Interviewer: The binder covers a largely hydrophobic stretch of β-sheet on the target, a cupin, with charged loops along its rim.

The target sequence is: MAGESDERAFGDIANKLLFENERVRIWEMRLEAGTTGPVHKHDCDHVLIQISGDRMAVVPEPDSQSEYKDYMEADVFPGNYFFVEKGGIEAARNVGKEDFHEIVVELKE

The starting design, a 68-residue minibinder, is: SQEGMEPGEKEALERHKAEVLRVVRGNLLYAVYQWALRKGMSERQAAEEAEEITADFMAVLRRVLARL

Folding the sequences together gives this model.
């Protein structure tokens, strides 16, 4: 199925662009406790690096190309990192009691 | 005020930030290296790519942590 023609509006993957060159795009992500961010699509393989927070959820869209297609929650551990392949379509949801803060490193091909 | 307590707390915070920076640097270096290999780079190219991307990231991360 060709999915390149997606009429759904996507938000940015994070809040603030901090740095970009030919190799990477680096973002700051912050999300207040009890809120859900915009649905976004990951067009790059990326690394997530947690700075602070309590507990986060991933709310995937039905057509997400992520290995994880179900809602999931996990505790935040400062310094923790995750490598994630592109293709996910999801929103981040802060289900904890602290504001969430992370850095996202998009790896350009 | 902040006598004794603030300096000791600041030193502890800075040690924590340094530990986070060290751990994150190693993990990112490894992750980017593996990513570069999967994209078809030679071992030498992957190592260089990983070092450069990680250095750019570490400069950003230090600035972010300095605001905390």
């Amino acid at each position: 199925m060709a999915g390149e023609s997606d009429e759904r509006a996507f938000g940015d993957i994070a809040n603030k662009l901090l740095f970009e060159n030919e190799r990477v795009r680096i973002w700051e992500m912050r999300l207040e406790a009890g809120t859900t961010g915009p649905v976004h699509k990951h067009d790059c393989d990326h690394v997530l690096i947690q700075i602070s927070g309590d507990r986060m959820a991933v709310v995937p869209e039905p057509d997400s190309q992520s290995e994880y297609k179900d809602y999931m929650e996990a505790d935040v551990f400062p310094g923790n990192y995750f490598f994630v392949e592109k293709g996910g379509i999801e929103a981040a949801r802060n289900v904890g009691k602290e504001d969430f803060h992370e850095i996202v490193v998009e790896l350009k091909e | 005020s902040q006598e004794g307590m603030e300096p000791g707390e600041k030193e502890a915070l800075e040690r924590h930030k340094a530990e986070v920076l060290r751990v994150v640097r190693g993990n990112l270096l490894y992750a980017v290296y593996q990513w570069a290999l999967r994209k078809g780079m030679s071992e030498r190219q992957a190592a260089e790519e990983a070092e450069e991307i990680t250095a750019d990231f570490m400069a950003v991360l230090r600035r972010v942590l300095a605001r905390l």

How do the two fit together?

Designer: Two binder helices lie across those strands and reach the loops. All the structures and outcomes here are computed predictions, not experimental measurements. Each replacement is made in the current lead, the best design so far, and compared with it.

Interviewer: Q2R changes the binder's Gln2, a loop residue with no steady target contact. Is it a downgrade from the start?

Designer: No, it is predicted to be a lateral move. Arg2 makes no lasting contact either, so the added charge is probably too remote to matter.

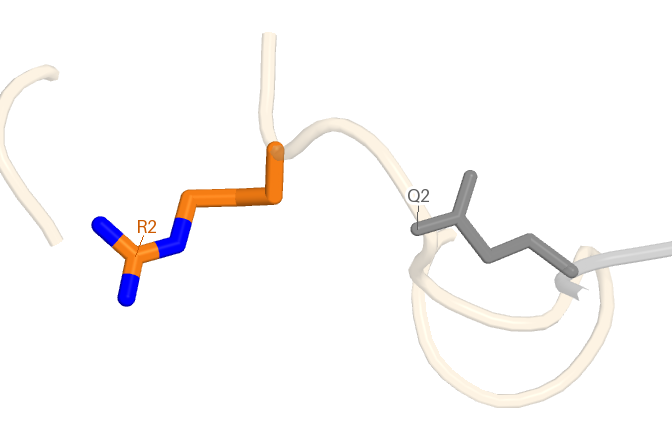
Q2R, with the old binder laid onto the new pose, the old side chain gray and the new one orange; target residues, blue in other close-ups, are too distant to draw. Throughout, dashed lines are the polar contacts of just the one model drawn; the description keeps to bonds found in a majority of the models.

Interviewer: Arg38, on the binder's first helix, rests against target Phe83. Would you expect R38I to destabilise the complex?

Designer: Yes, the complex is likely destabilised. Ile38 has no steady partner, although binder Trp35 picks up target Glu109. Isoleucine is probably too short to reach the ring that arginine lies against.

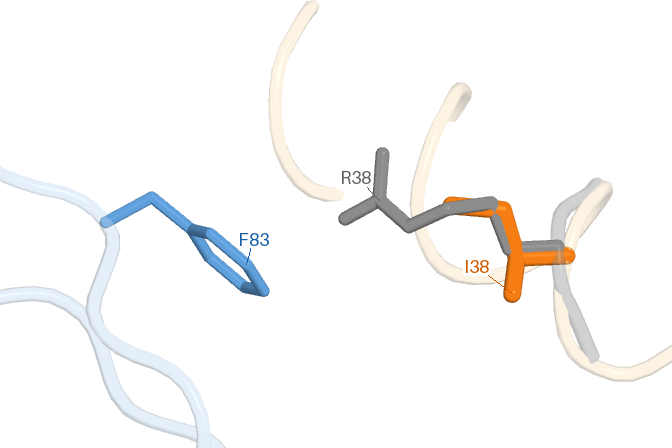
R38I beside target Phe83.

Interviewer: On the binder's second helix, Asp56 touches target Phe19 and hydrogen-bonds to Asn21. Should D56S enhance or reduce affinity?

Designer: It is expected to reduce it sharply. Ser56 keeps Phe19 but loses the hydrogen bond. Its smaller side chain may cover this patch poorly, though the contacts alone don't establish the cause.

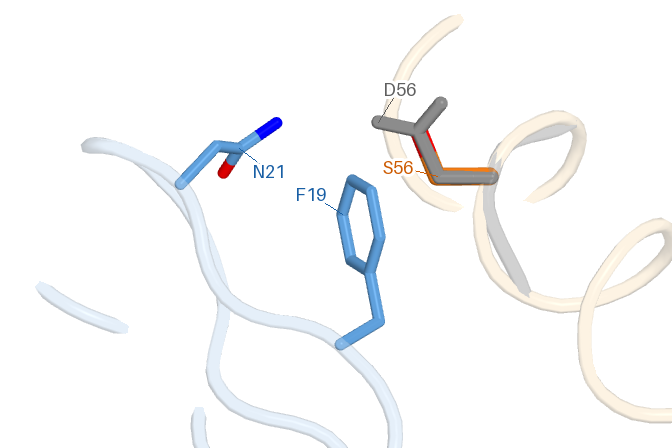
D56S with target Phe19 and Asn21.

Interviewer: Binder Glu52 lies against target Arg23 and forms a salt bridge with it. After E52R, how does the design compare with the current lead?

Designer: It is predicted to bind comparably. Arg52 still touches Arg23, despite their like charges. Water may screen the charges at this loop, so that neither attraction nor repulsion counts for much.

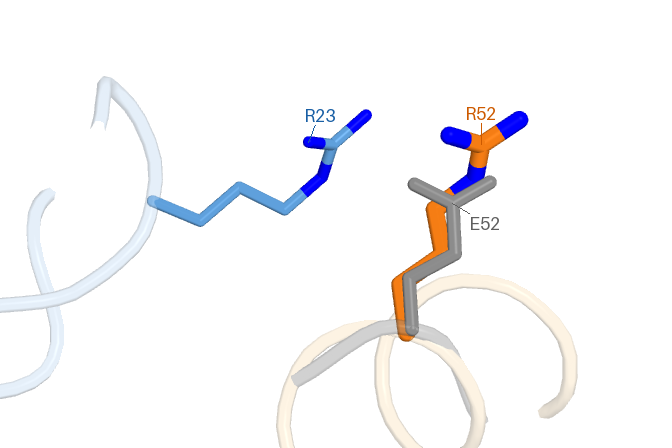
E52R next to target Arg23.

Interviewer: Asn27, in the binder's first helix, sits against target Tyr81. Is N27F likely to hurt the interaction?

Designer: Yes, it likely hurts a great deal. The binder can no longer be placed reliably, so there are no new contacts to interpret. A phenyl ring may simply be too bulky here.

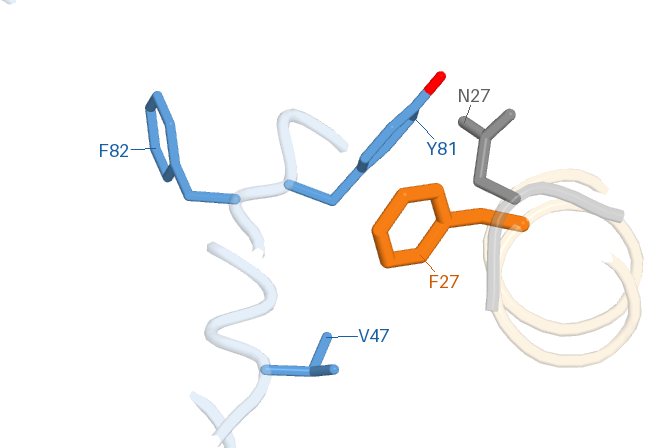
N27F with target Val47, Tyr81 and Phe82.

Interviewer: E52A removes the binder carboxylate that pairs with target Arg23. Is binding preserved?

Designer: Yes, essentially preserved in the prediction. Ala52 loses touch with the target, while binder Asn27 gains a hydrogen bond to the target's Gly79 backbone, and binder Leu28 and Ala31 meet target Ile49 and Tyr81, respectively. The salt bridge appears dispensable.

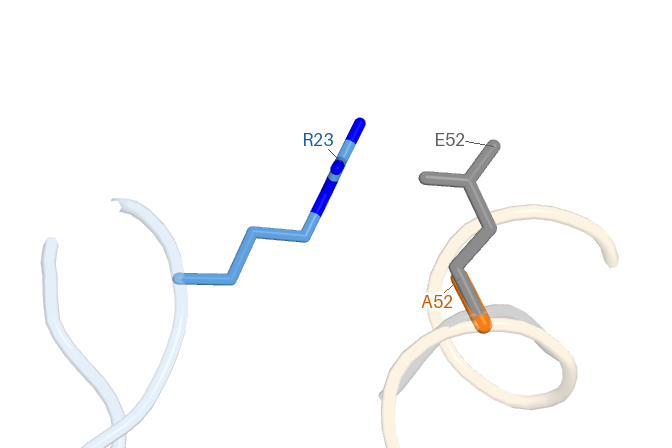
E52A beside target Arg23.

Interviewer: D56V replaces the binder aspartate that contacts target Phe19 and Asn21. Should we consider that a downgrade?

Designer: No, it is modelled as about level. Val56 keeps Phe19 and, like serine, lacks the hydrogen bond, so losing that bond cannot alone explain D56S. Valine's larger nonpolar surface may compensate against the aromatic ring.

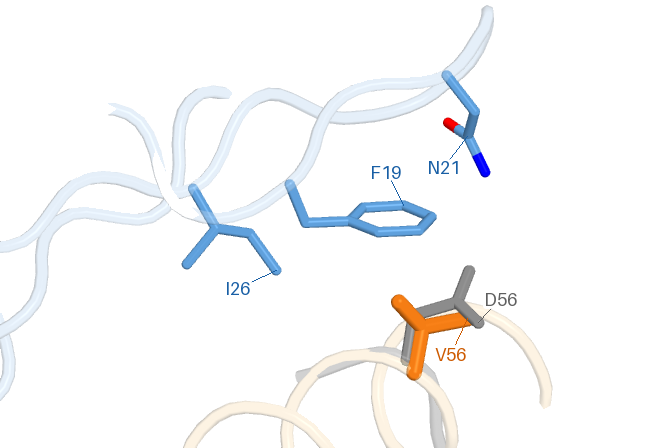
D56V with target Phe19, Asn21 and Ile26.

Interviewer: Binder Phe57 nestles among the target's strand residues Ile26, Ile49, Ile103 and Val105. Would F57M destabilise the complex?

Designer: Yes, that is the prediction. Of those partners, Met57 retains only Val105. A flexible, unbranched chain may settle poorly on this patch, even though it is hydrophobic.

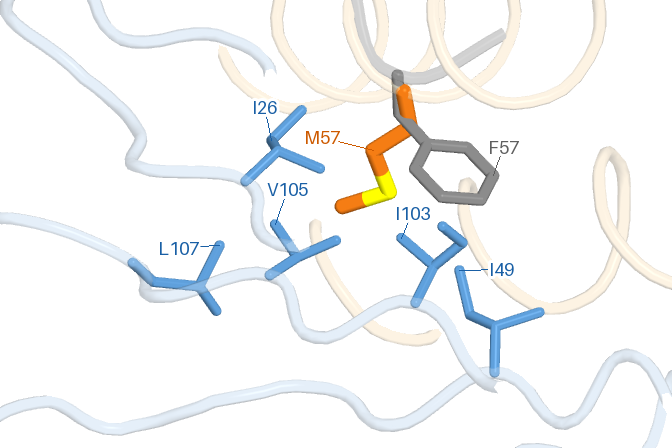
F57M among target Ile26, Ile49, Ile103, Val105 and Leu107.

Interviewer: A helical turn away, binder Ile53 contacts target Arg23, Val24 and Leu107. Is I53M expected to raise or lower affinity?

Designer: It is expected to lower it greatly. No trustworthy bound arrangement emerges, so I can only suggest that isoleucine's compact, branched shape matters. The starting design remains the current lead.

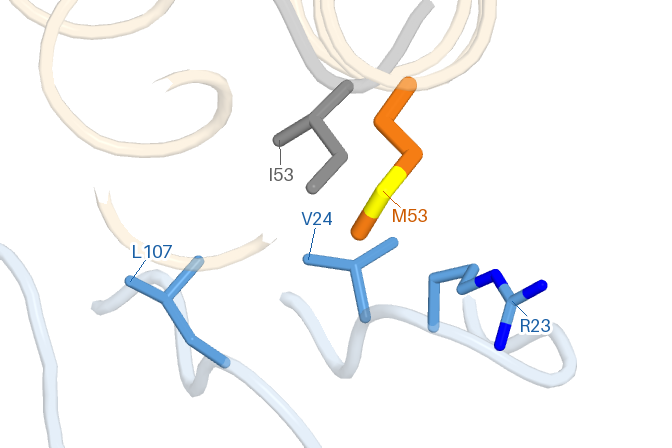
I53M with target Arg23, Val24 and Leu107.

Interviewer: Leu28, on the binder's first helix, touches target Val47. Following L28M, how does binding compare?

Designer: It is predicted to be better, and this design becomes the current lead. Met28 reaches target Ile49 and Val105 as well as Val47, although binder Val24 loses target Gly79. Here methionine's longer, pliable chain probably lets it spread across more of the hydrophobic sheet.

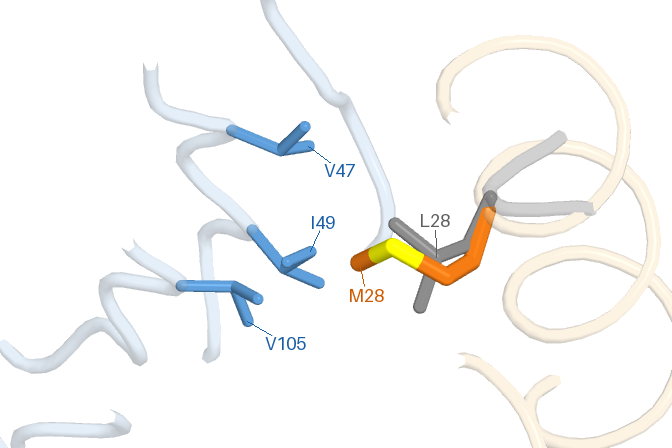
L28M against target Val47, Ile49 and Val105.

Interviewer: With Met28 in place, binder Val24 leans on target Ile49. Is V24G likely to harm the interaction?

Designer: No, it is predicted to help, so the current lead now carries both L28M and V24G. Gly24 only grazes target Ile49 and Gly79, but binder His16 gains a hydrogen bond to the target's Ile51 backbone, and binder His16 and Glu19 meet target Pro78. Binder Trp35 gives up target Lys108. Glycine usually costs helix stability, but removing the side chain may let this helix settle closer.

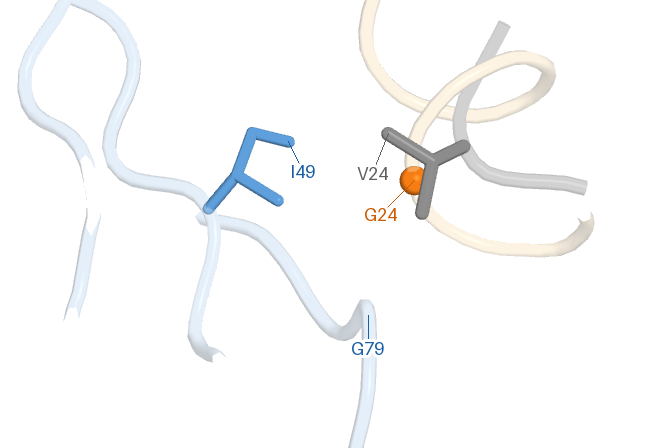
V24G near target Ile49 and Gly79.

Interviewer: Binder Met28 spans target Val47, Ile49 and Val105. Is binding preserved with M28W?

Designer: No, predicted binding is greatly reduced. Trp28 touches the same residues, but binder Tyr30 loses target Tyr81, and binder Ile53 loses target Leu107. The large, rigid indole may prop both helices away from the sheet.

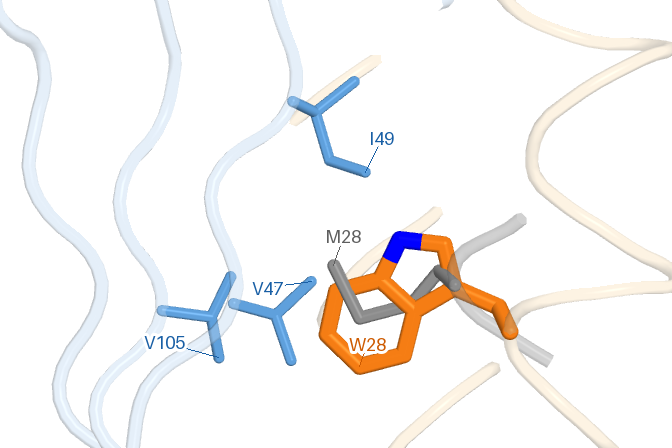
M28W against target Val47, Ile49 and Val105.

Interviewer: In the current lead, binder Glu52 still pairs with target Arg23. Is E52Y a step down?

Designer: No, the prediction is a step sideways. Tyr52 lies against Arg23 without the salt bridge. Along with arginine and alanine, this suggests a position that is indifferent to much of its chemistry.

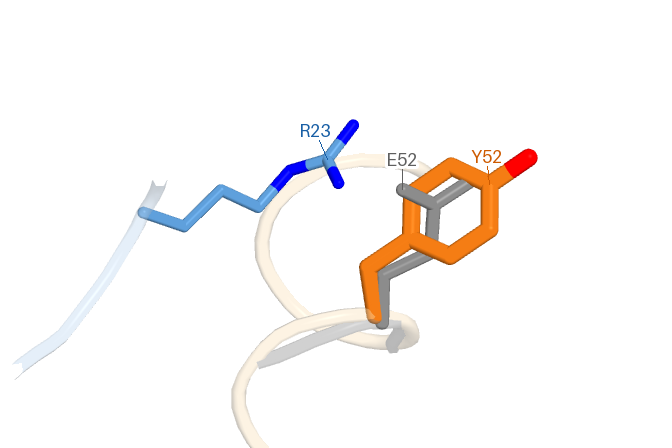
E52Y next to target Arg23.

Interviewer: Binder Gly24 just brushes target Ile49 and Gly79. Would you expect G24F to make the complex less stable?

Designer: Yes, it is likely less stable. Phe24 makes fuller contact with both, and binder Trp35 and Leu61 gain target Lys108 and Ile103. However, the contacts that binder His16 and Glu19 make around target Ile51 and Pro78 disappear. Bulk here seems to hold that end of the helix away, outweighing the local gains.

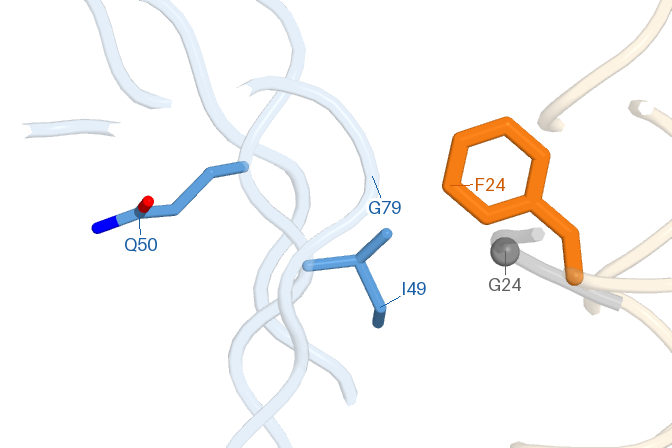
G24F with target Ile49, Gln50 and Gly79.

Interviewer: Binder Asp56 still touches target Phe19 and hydrogen-bonds to Asn21. In this lead, is D56V affinity-enhancing or affinity-reducing?

Designer: It is expected to be neither. Val56 holds on to Phe19, while binder Ile53 loses target Arg23. Again, nonpolar contact plausibly makes up for the missing hydrogen bond.

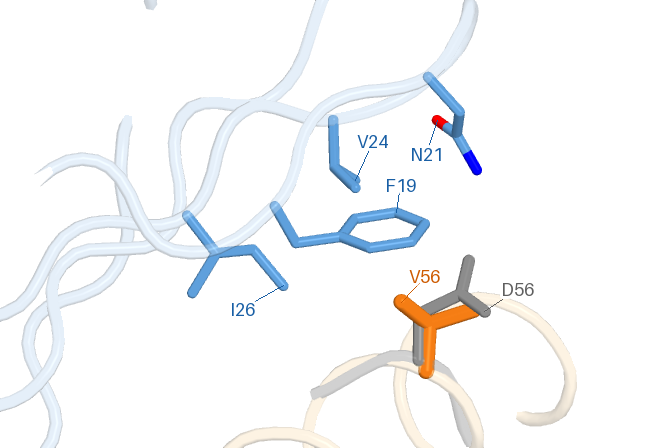
D56V among target Phe19, Asn21, Val24 and Ile26.

Interviewer: Val64, late in the binder's second helix, contacts target Glu28 and Ile103. How does V64N compare with the current lead?

Designer: Its computed binding is similar. Asn64 keeps Ile103 and hydrogen-bonds to target Glu28 and His101. Those bonds may only repay the cost of stripping water from the polar groups.

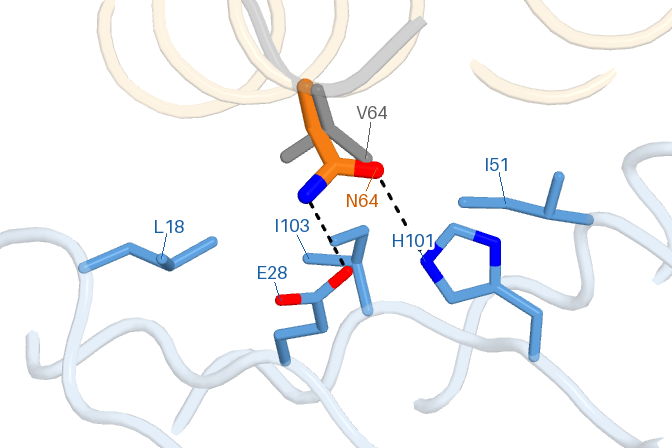
V64N with target Leu18, Glu28, Ile51, His101 and Ile103.

Interviewer: Binder Glu49, on the same helix, forms a salt bridge with target Arg23. Is E49R likely to hurt?

Designer: No, the predicted interaction stays about the same. Arg49 hardly reaches Arg23, which now pairs with binder Asp56. That change of partner may offset the loss.

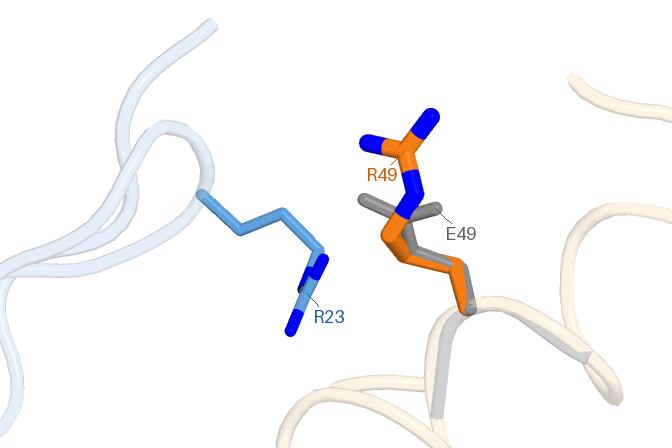
E49R beside target Arg23.

Interviewer: Binder Phe57 now rests on target Ile49, Ile103 and Val105. Does F57V preserve binding?

Designer: Yes, modelled binding is essentially preserved. Val57 touches target Ile26 and Val105, binder Leu61 takes over from Val64 against target Ile103, and binder Glu49 adds contact with target Arg23. The helix may repack around a compact, branched residue. Methionine belongs to a different background, though, so the two aren't directly comparable.

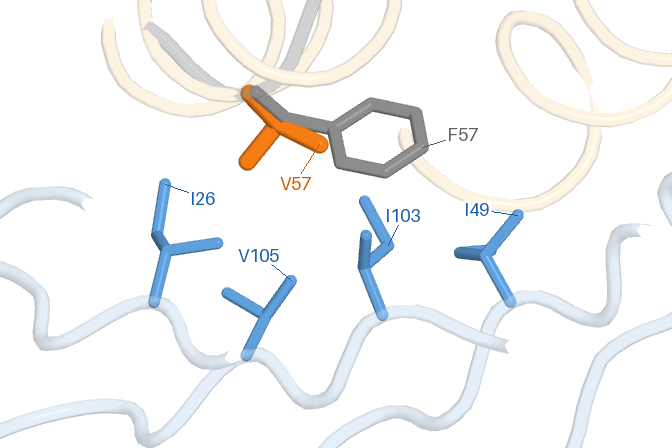
F57V among target Ile26, Ile49, Ile103 and Val105.

Interviewer: Ser1, in the binder's opening loop, has no lasting target contact. Is S1N a downgrade?

Designer: No, it is predicted to be a lateral move. Asn1 also stays clear of the target, which probably explains the indifference.

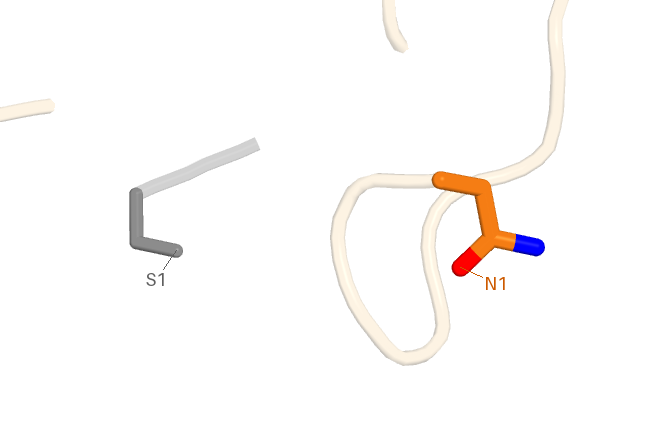
S1N, with the old binder laid onto the new pose and no target residue near enough to draw.

Interviewer: Which design is best overall?

Designer: The one carrying L28M and V24G. It is predicted to bind far better than the start, and its interface is modelled with confidence.

Its sequence is: SQEGMEPGEKEALERHKAEVLRVGRGNMLYAVYQWALRKGMSERQAAEEAEEITADFMAVLRRVLARL

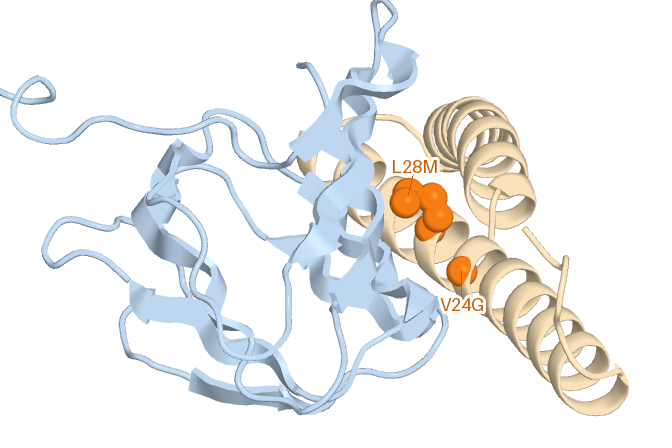
The whole final complex, with the target pale blue, the binder pale orange, and the V24G and L28M positions as orange spheres.

Interviewer: So what does this target want from a binder?

Designer: The predictions favor close hydrophobic cover of the sheet, with side chains sized to fit. On the binder's first helix, that means flexible Met28 over target Val47, Ile49 and Val105, and tiny Gly24, which seems to let binder His16 and Glu19 reach target Pro78. They also favor modest Asn27 beside target Tyr81 and long Arg38 against target Phe83. Binder Trp35 and Lys39 engage target Asp45, but no replacement tests them.

On the second helix, they favor branched Ile53, phenylalanine or valine at 57, and aspartate or valine at 56. Salt bridges from binder positions 49 and 52 seem individually optional, and added hydrogen bonds at 64 bring no predicted gain. The choices to avoid, on these predictions, are bulky aromatics at 24, 27 and 28, isoleucine at 38, methionine at 53 or 57, and serine at 56.